A tryptophan on a β-strand of glutaredoxin marks the site addressed here, a largely hydrophobic surface bordered by a helix with acidic side chains. The binder is a nanobody (VHH). All structures and changes in binding described below come from computation, and none has been observed experimentally.

Target sequence: MIREDLRGLKPLMAEPLSVVMWTAPGCAHCRRTESMLARHEVPVSTQPLDDDILEFADSMGFREAPVVLGVRPDGTSTWWAGLDFGKIAEFVGLARKAADHV

Starting nanobody: QVQLVESGGGLVQPRGSLRLSCAASGFTFDIIFMSWYRQAPGKEREMVSTIMRLGSSTNYSDSVKGRFTISRDNAKNTVYLHMNSLKPEDTAVYYCNAISLYETPWGQGTQVTVSS

A model of the two together, with the target as the first chain:
Amino acid sequence: MIREDLRGLKPLMAEPLSVVMWTAPGCAHCRRTESMLARHEVPVSTQPLDDDILEFADSMGFREAPVVLGVRPDGTSTWWAGLDFGKIAEFVGLARKAADHV
Amino acid sequence: QVQLVESGGGLVQPRGSLRLSCAASGFTFDIIFMSWYRQAPGKEREMVSTIMRLGSSTNYSDSVKGRFTISRDNAKNTVYLHMNSLKPEDTAVYYCNAISLYETPWGQGTQVTVSS
């Protein structure tokens, strides 16, 4: 049964803001990154580095953990590795803007 | 830019099977992951399955493990969701998403309805 409320519905918008971190055991930079983002209510999902993401990281020239994906509300994305205060500050700022539109 | 088009949705009986397709076009070489999400009426959108474009890495939500399989056809730039043992709880709009180097586009969605 196809519900009539689905006729003509526009696709759902991309998630407004998200961060995905791939982490290594005992990674101080991973803990700092996660803590700074979580303190400012940036949505963060973490998972362990695996062989496939390590191959991707190598192809990008990334040599340190965490490997991080940031997805912005406009649907653009950026990747970084290690502790990057500039990227953290960017996403903290984006989270503040998202909260203000609530 | 990357564009995604889903297809294969429809009405199916419980315990039935269905195959969804997500065809990617444009800057497809930038794609790192392709994923299926779903959203039932009144519920939050949830991840169903993810596949890495280059590699064997796949992931499934607990609610679909053992019933759904994600696969990829590199020649067609297409990702499939093979859905088996369908339940009324699987009724939702299914969305394809790509995570690329620079963008995270979404498809328009395809309706899957599992009759009771």

Numbering runs sequentially along each chain and follows no antibody scheme. In the starting model, nanobody CDR1 rests I32 against target F56 and W79, and F33 against target W22 and I53. CDR2 meets the helix at target D52, while CDR3 forms backbone hydrogen bonds along the strand carrying target G75, S77 and W79. Each variant is made from, and compared with, the best design so far, called the template.

## Variant 1

M52R, L54S and E103Y together rank far worse. Binder M52 lies against target D52 and F56 in the template, whereas the variant cannot be placed reliably. Arginine might complement the aspartate yet suit the phenylalanine poorly, though its effect cannot be separated from the others.

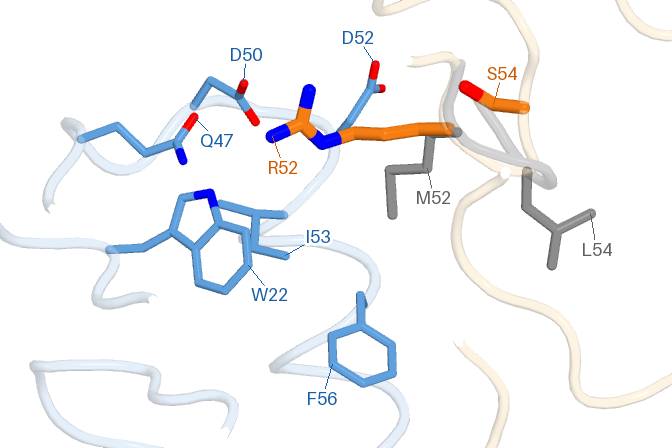
M52R and L54S overlaid on the template pose near target D52, I53 and F56, with old side chains gray, new ones orange and target residues blue. These views use one predicted model apiece and draw its polar contacts as dashes; a bond that most other predictions lack is treated as absent in the text.

## Variant 2

With F33L, I99L and L101I, the nanobody is a much poorer predicted binder and has no dependable pose. The original residues contact target W22 and I53, L69, and F56 and M60, respectively. All three replacements remain hydrophobic, which suggests that shape matters here as well.

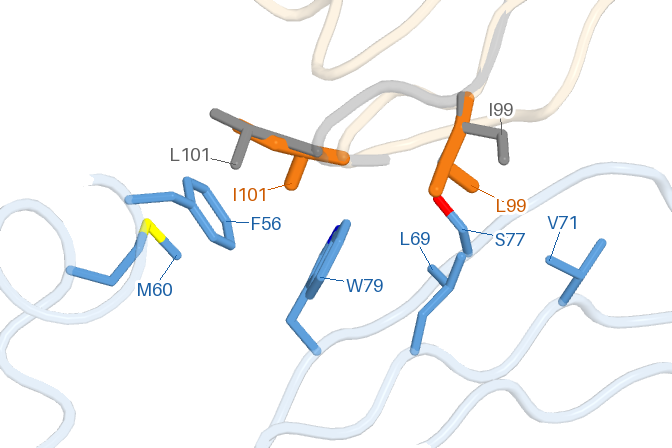
L101I and I99L overlaid on the template pose, with target F56, M60 and L69.

## Variant 3

I32Q, S56D and S100T make binding far less likely, by the model. No convincing complex emerges. Glutamine would bring a polar amide to target F56 and W79, and the new aspartate would sit near the like charge of target D52, so either could contribute.

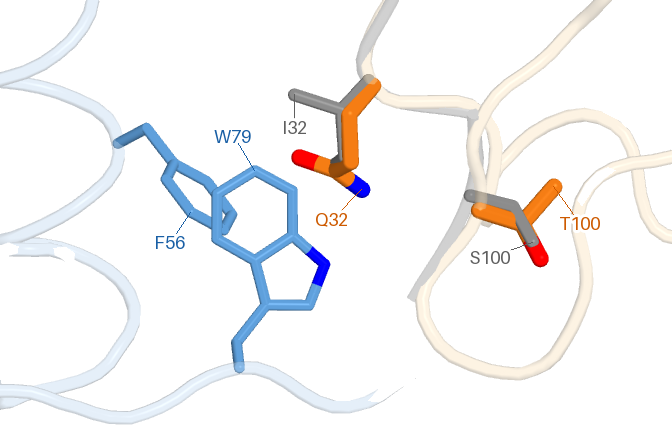
I32Q and S100T on the template pose, beside target F56 and W79.

## Variant 4

The combination of I32R, Y102T and E103R ranks much worse, and its placement is uncertain. Binder Y102 and E103 reach target S77 through backbone hydrogen bonds, which other residues could in principle keep. Replacing the compact, nonpolar binder I32 with a long, charged side chain is one plausible cost.

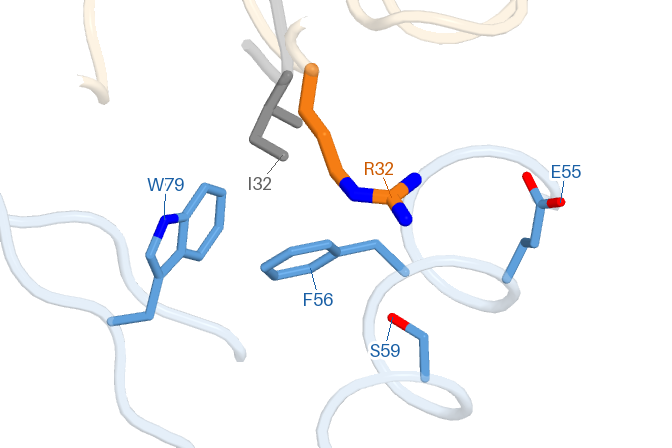
I32R with target E55, F56 and W79.

## Variant 5

Carrying I32V, G55S and E103G, the nanobody is predicted to bind far more weakly. The model settles on no arrangement. Valine offers less surface to target F56 and W79, and glycine may loosen CDR3 beside target S77; binder G55 only grazes target D52 in the template.

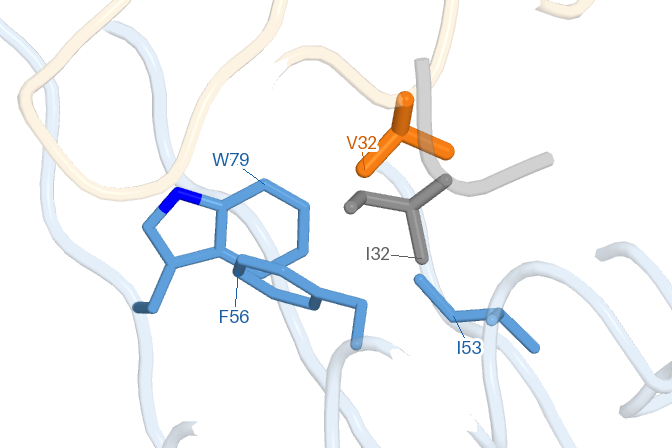
I32V with target I53, F56 and W79.

## Variant 6

S57N, L101K and T104N give a far poorer predicted binder, without a reliable pose. In the template, binder L101 covers target F56 and M60, and binder T104 leans on target V71. Charged or more polar groups probably suit these surfaces badly, since burying them sacrifices hydration.

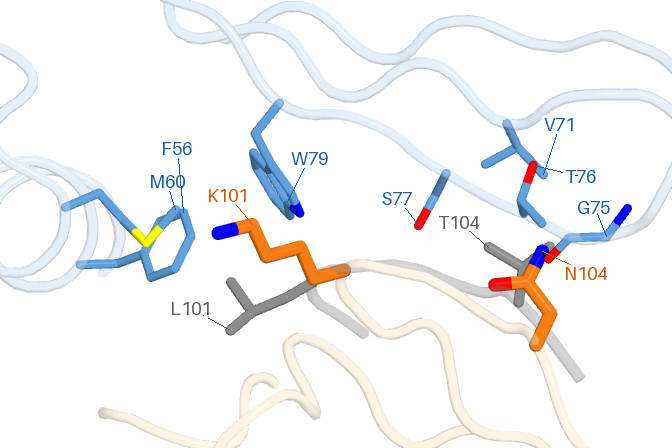
T104N and L101K with target F56, M60 and V71.

## Variant 7

The variant with S100G, Y102N and E103T ranks far worse and cannot be positioned with confidence. All three original residues take part in backbone hydrogen bonds with target S77. Their side chains may help hold CDR3 in the shape that this pairing requires.

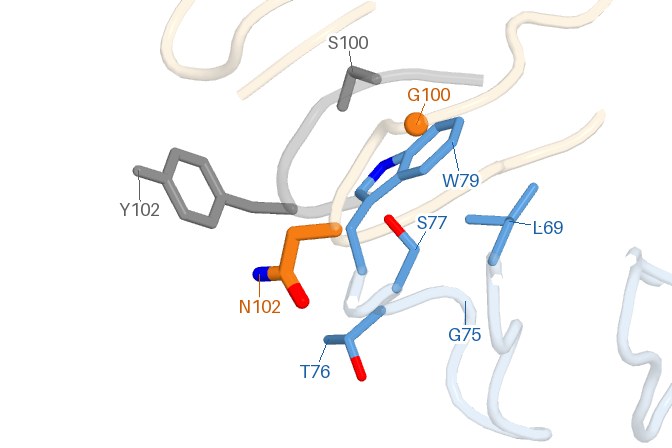
S100G and Y102N on the template pose, near target T76, S77 and W79.

## Variant 8

After I32F, S100T and Y102W, the model finds binding much less likely and offers no trustworthy complex. Each mutation adds bulk near target S77 or W79. Crowding is therefore a possible cause, even though phenylalanine is chemically compatible with an aromatic surface.

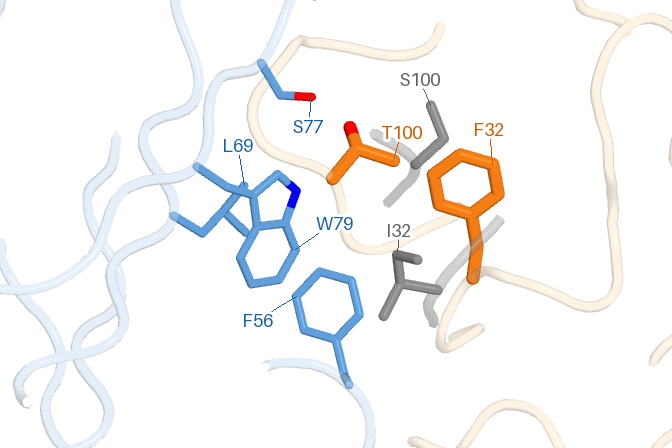
I32F and S100T on the template pose, with target F56, S77 and W79.

## Variant 9

M52W, G55S and I99V yield a better predicted binder, which becomes the template. Binder W52 lies against target D52 and I53, where methionine met D52 and F56. Binder S55 turns a glancing contact with target D52 into a hydrogen bond, and binder V99 touches target W79 as well as L69.

The pose shifts: binder L54 reaches target E55, and binder F33 leaves target I53. The backbone hydrogen bonds from binder S56 and S57 to target D52 give way to a new hydrogen bond from S57. A broad ring and nearby hydroxyls plausibly suit this partly nonpolar, partly acidic helix, but no single mutation can be credited. G55S also appears in variant 5, so it does not guarantee a gain.

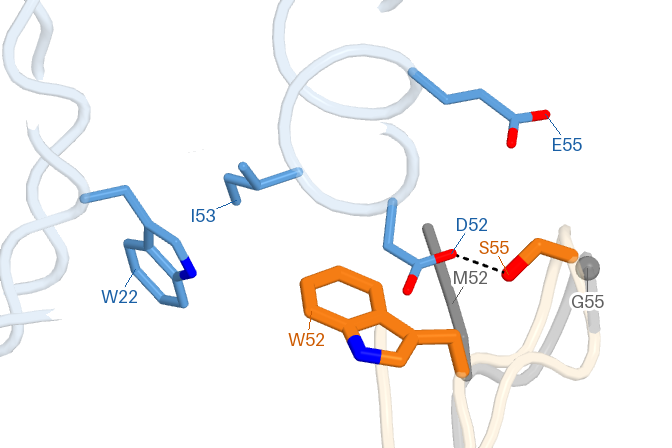
M52W and G55S near target D52, I53 and E55, with the old binder laid onto the new pose.

## Variant 10

F33I, S57I and Y102E are predicted to weaken binding greatly, leaving the pose unresolved. They remove the ring that meets target W22 and the serine that hydrogen-bonds to target D52, and they add a charge where CDR3 pairs with target S77. Any of these could be responsible.

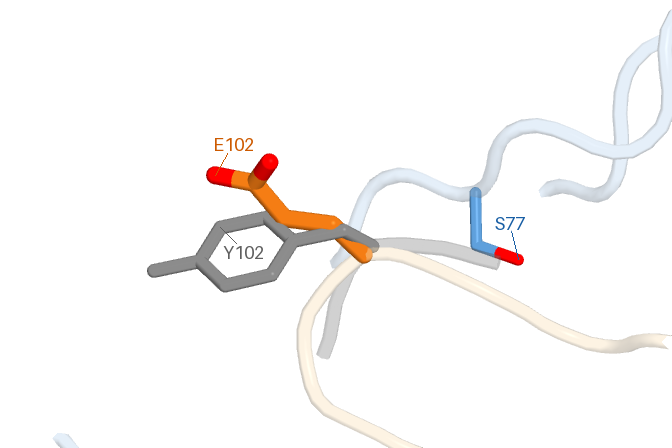
Y102E overlaid on the template pose beside target S77.

## Variant 11

Together, I32S, E103M and T104Q rank far worse, with no well-defined complex. Binder E103 only brushes the target in this template. The likelier costs are lost nonpolar contacts, from binder I32 to target F56 and W79 and from binder T104 to target V71.

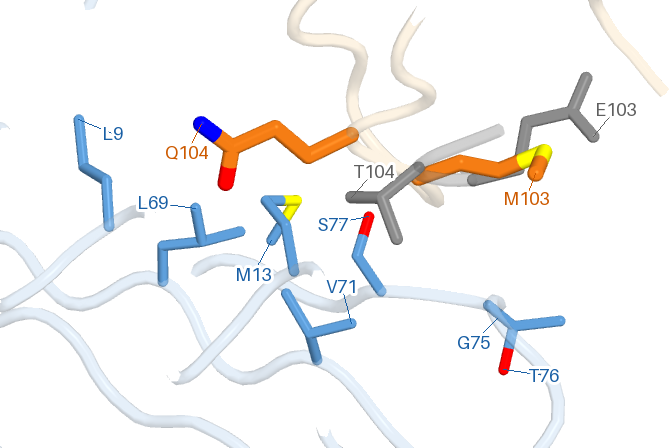
T104Q and E103M with target V71, G75, T76 and S77.

## Variant 12

With T104V alone, the nanobody is predicted to bind more tightly, and the mutation is carried forward. Valine keeps both the contact with target V71 and the backbone hydrogen bond to target G75. The pose adjusts, and binder S100 gains a backbone hydrogen bond to target S77. Valine resembles threonine in shape but has a methyl in place of the hydroxyl, so the gain probably reflects a better match to a nonpolar neighbor.

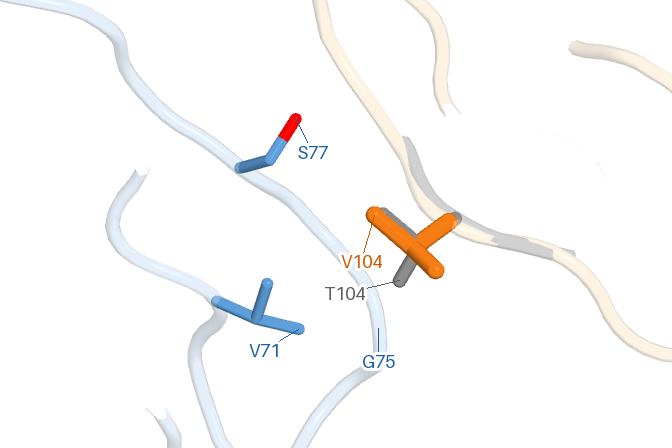
T104V with target V71, G75 and S77.

## Variant 13

F29S, R53I and L54K rank better, and all three enter the template. Binder K54 keeps the leucine's contact with target E55 and adds a salt bridge to it. Binder positions 29 and 53 make no consistent target contact before or after.

As the pose moves, binder Y37 meets target L12, binder R45 forms a salt bridge with target E15, and binder V104 reaches target A14, while binder M47 loses target L9. The lysine's charge pairing is the most direct explanation, although the other two mutations may act through loop shape.

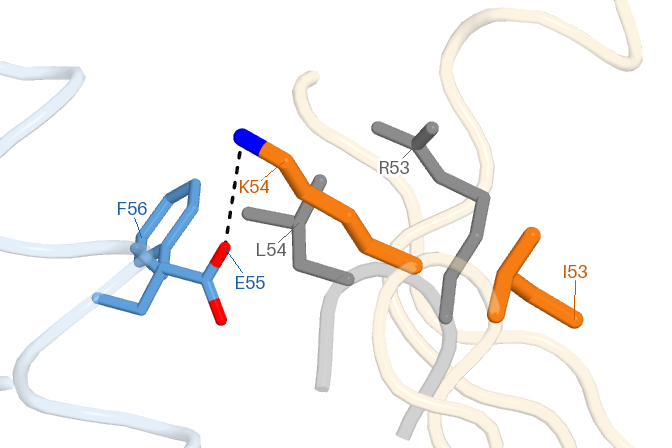
L54K and R53I with target E55 and F56.

## Variant 14

T50Q, K54D and S100L leave the nanobody far less likely to bind, by the model, and no reliable pose is found. Aspartate would replace the salt bridge to target E55 with repulsion. Larger residues at binder position 50, near target L12, and at binder position 100, beside the target strand, may also interfere.

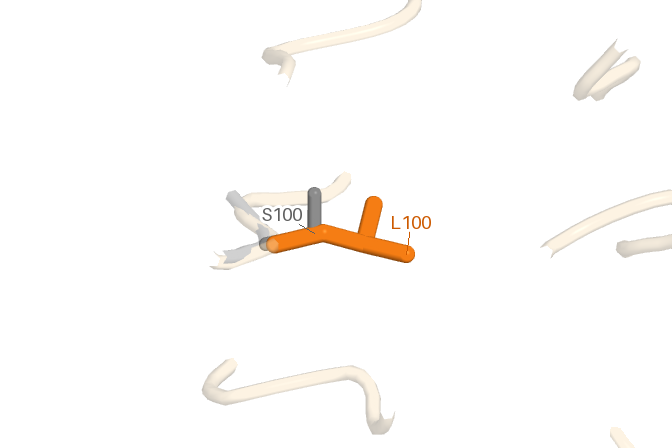
S100L overlaid on the template pose, with no target residue close enough to be drawn.

## Variant 15

V99I, S100A and E103D produce a poorer predicted binder. Binder I99 retains target L69 and W79 and adds A14, and binder D103 keeps the backbone hydrogen bond to target S77. Binder A100 loses the serine's hydrogen bonds to target S77 and W79, although binder L101 gains one to W79. The loss at position 100 may outweigh the added contacts, but it is not tested alone.

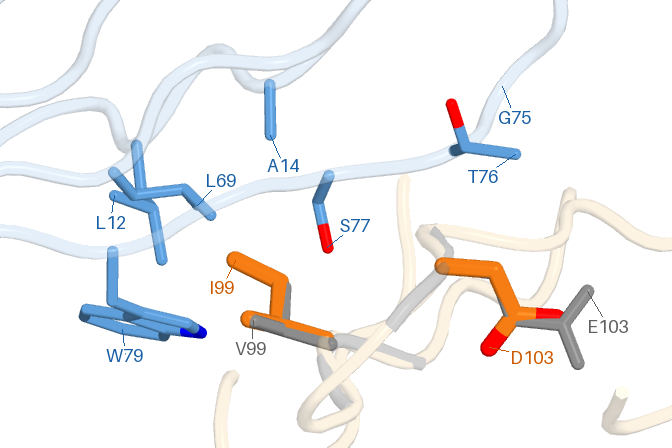
V99I and E103D with target A14, L69, S77 and W79.

## Variant 16

For F33M, W52Y and S57Y, much weaker binding is predicted, and the placement is doubtful. The mutations alter the rings that cover target L12 and W22 and target D52 and I53. They also put a bulky residue where serine bonds to target D52, so the fit may suffer in several places.

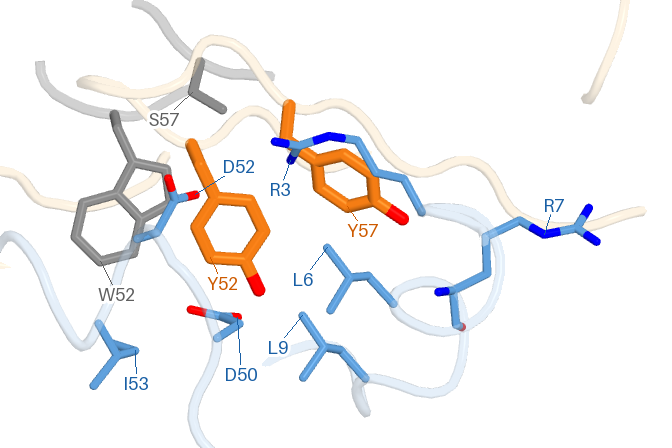
W52Y and S57Y with target residues including L9, D52 and I53.

## Variant 17

N97S ranks about the same, and the template is unchanged. Binder N97 only skims target A14, and serine makes no lasting contact, consistent with a position that contributes little to the interface.

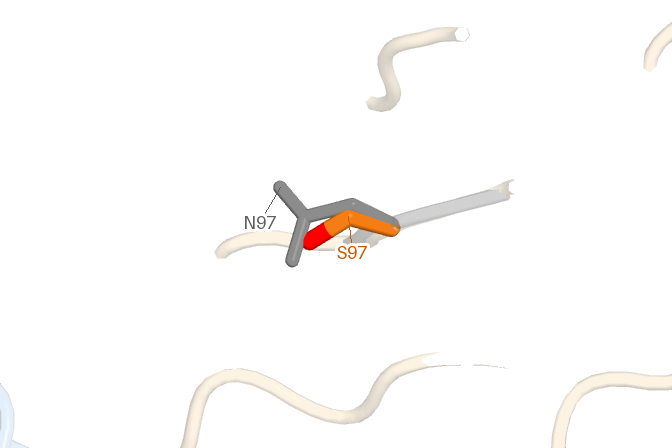
N97S with the old binder laid onto the new pose and no target residue near enough to be drawn.

## Variant 18

F33T, S100G and V104M rank far worse and give no credible pose. Threonine probably cannot span target L12 and W22 as phenylalanine does, and glycine may destabilize the strand pairing. Methionine, though hydrophobic, may be too long for the space beside target A14 and V71.

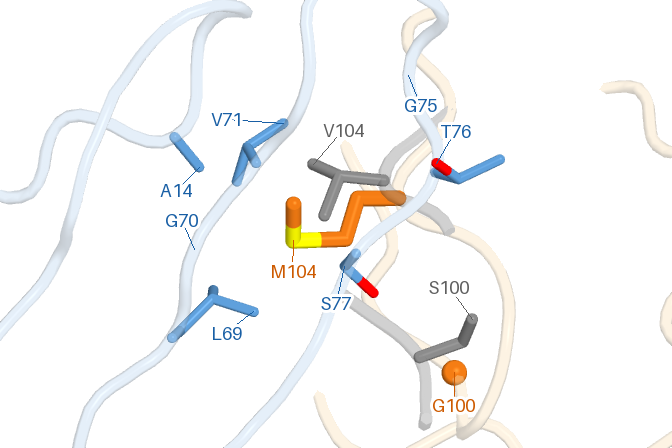
V104M and S100G on the template pose, with target A14, V71, G75 and S77.

## Final design and site preferences

Variant 13 is the best design overall. It carries F29S, M52W, R53I, L54K, G55S, I99V and T104V, ranks far better than the starting nanobody, and has a confidently predicted interface.

Final sequence: QVQLVESGGGLVQPRGSLRLSCAASGFTSDIIFMSWYRQAPGKEREMVSTIWIKSSSTNYSDSVKGRFTISRDNAKNTVYLHMNSLKPEDTAVYYCNAVSLYEVPWGQGTQVTVSS

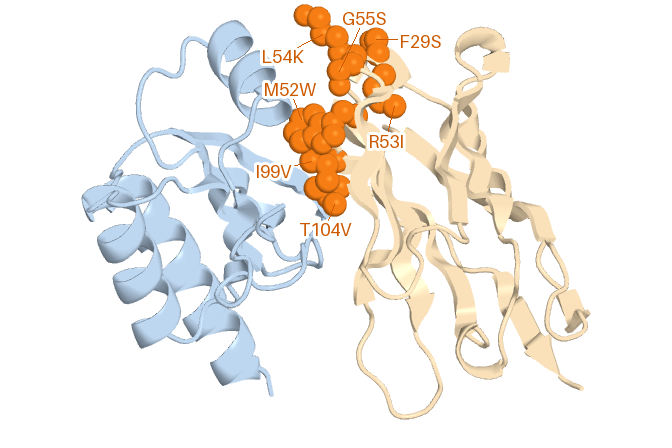
The final complex, with the target pale blue, the binder pale orange and the side chains that differ from the start shown as orange spheres.

The predictions favor a closely fitted hydrophobic center: binder I32 on target F56 and W79, binder F33 on target L12 and W22, binder V99 on target L69 and W79, and binder L101 on target F56 and M60. Alongside it, binder S100, Y102, E103 and V104 hold the target strand through backbone hydrogen bonds. A small, branched, nonpolar residue at binder position 104 is the only gain isolated by a single mutation.

At the helix, the favored design places a large aromatic residue, binder W52, over target D52 and I53, small hydrogen-bond donors, binder S55 and S57, beside target D52, and a cation, binder K54, opposite target E55. Framework residues Y37, R45 and W106 of the binder engage the target loop at L12 and E15.

The predictions disfavor polar or charged residues in the hydrophobic center, acidic residues facing the acidic helix, and replacement of binder S100. Even conservative changes at binder positions 32, 33 and 101 occur only in variants that rank far worse. Because those variants each carry several mutations, these cautions describe patterns across combinations and do not establish the effect of any one residue.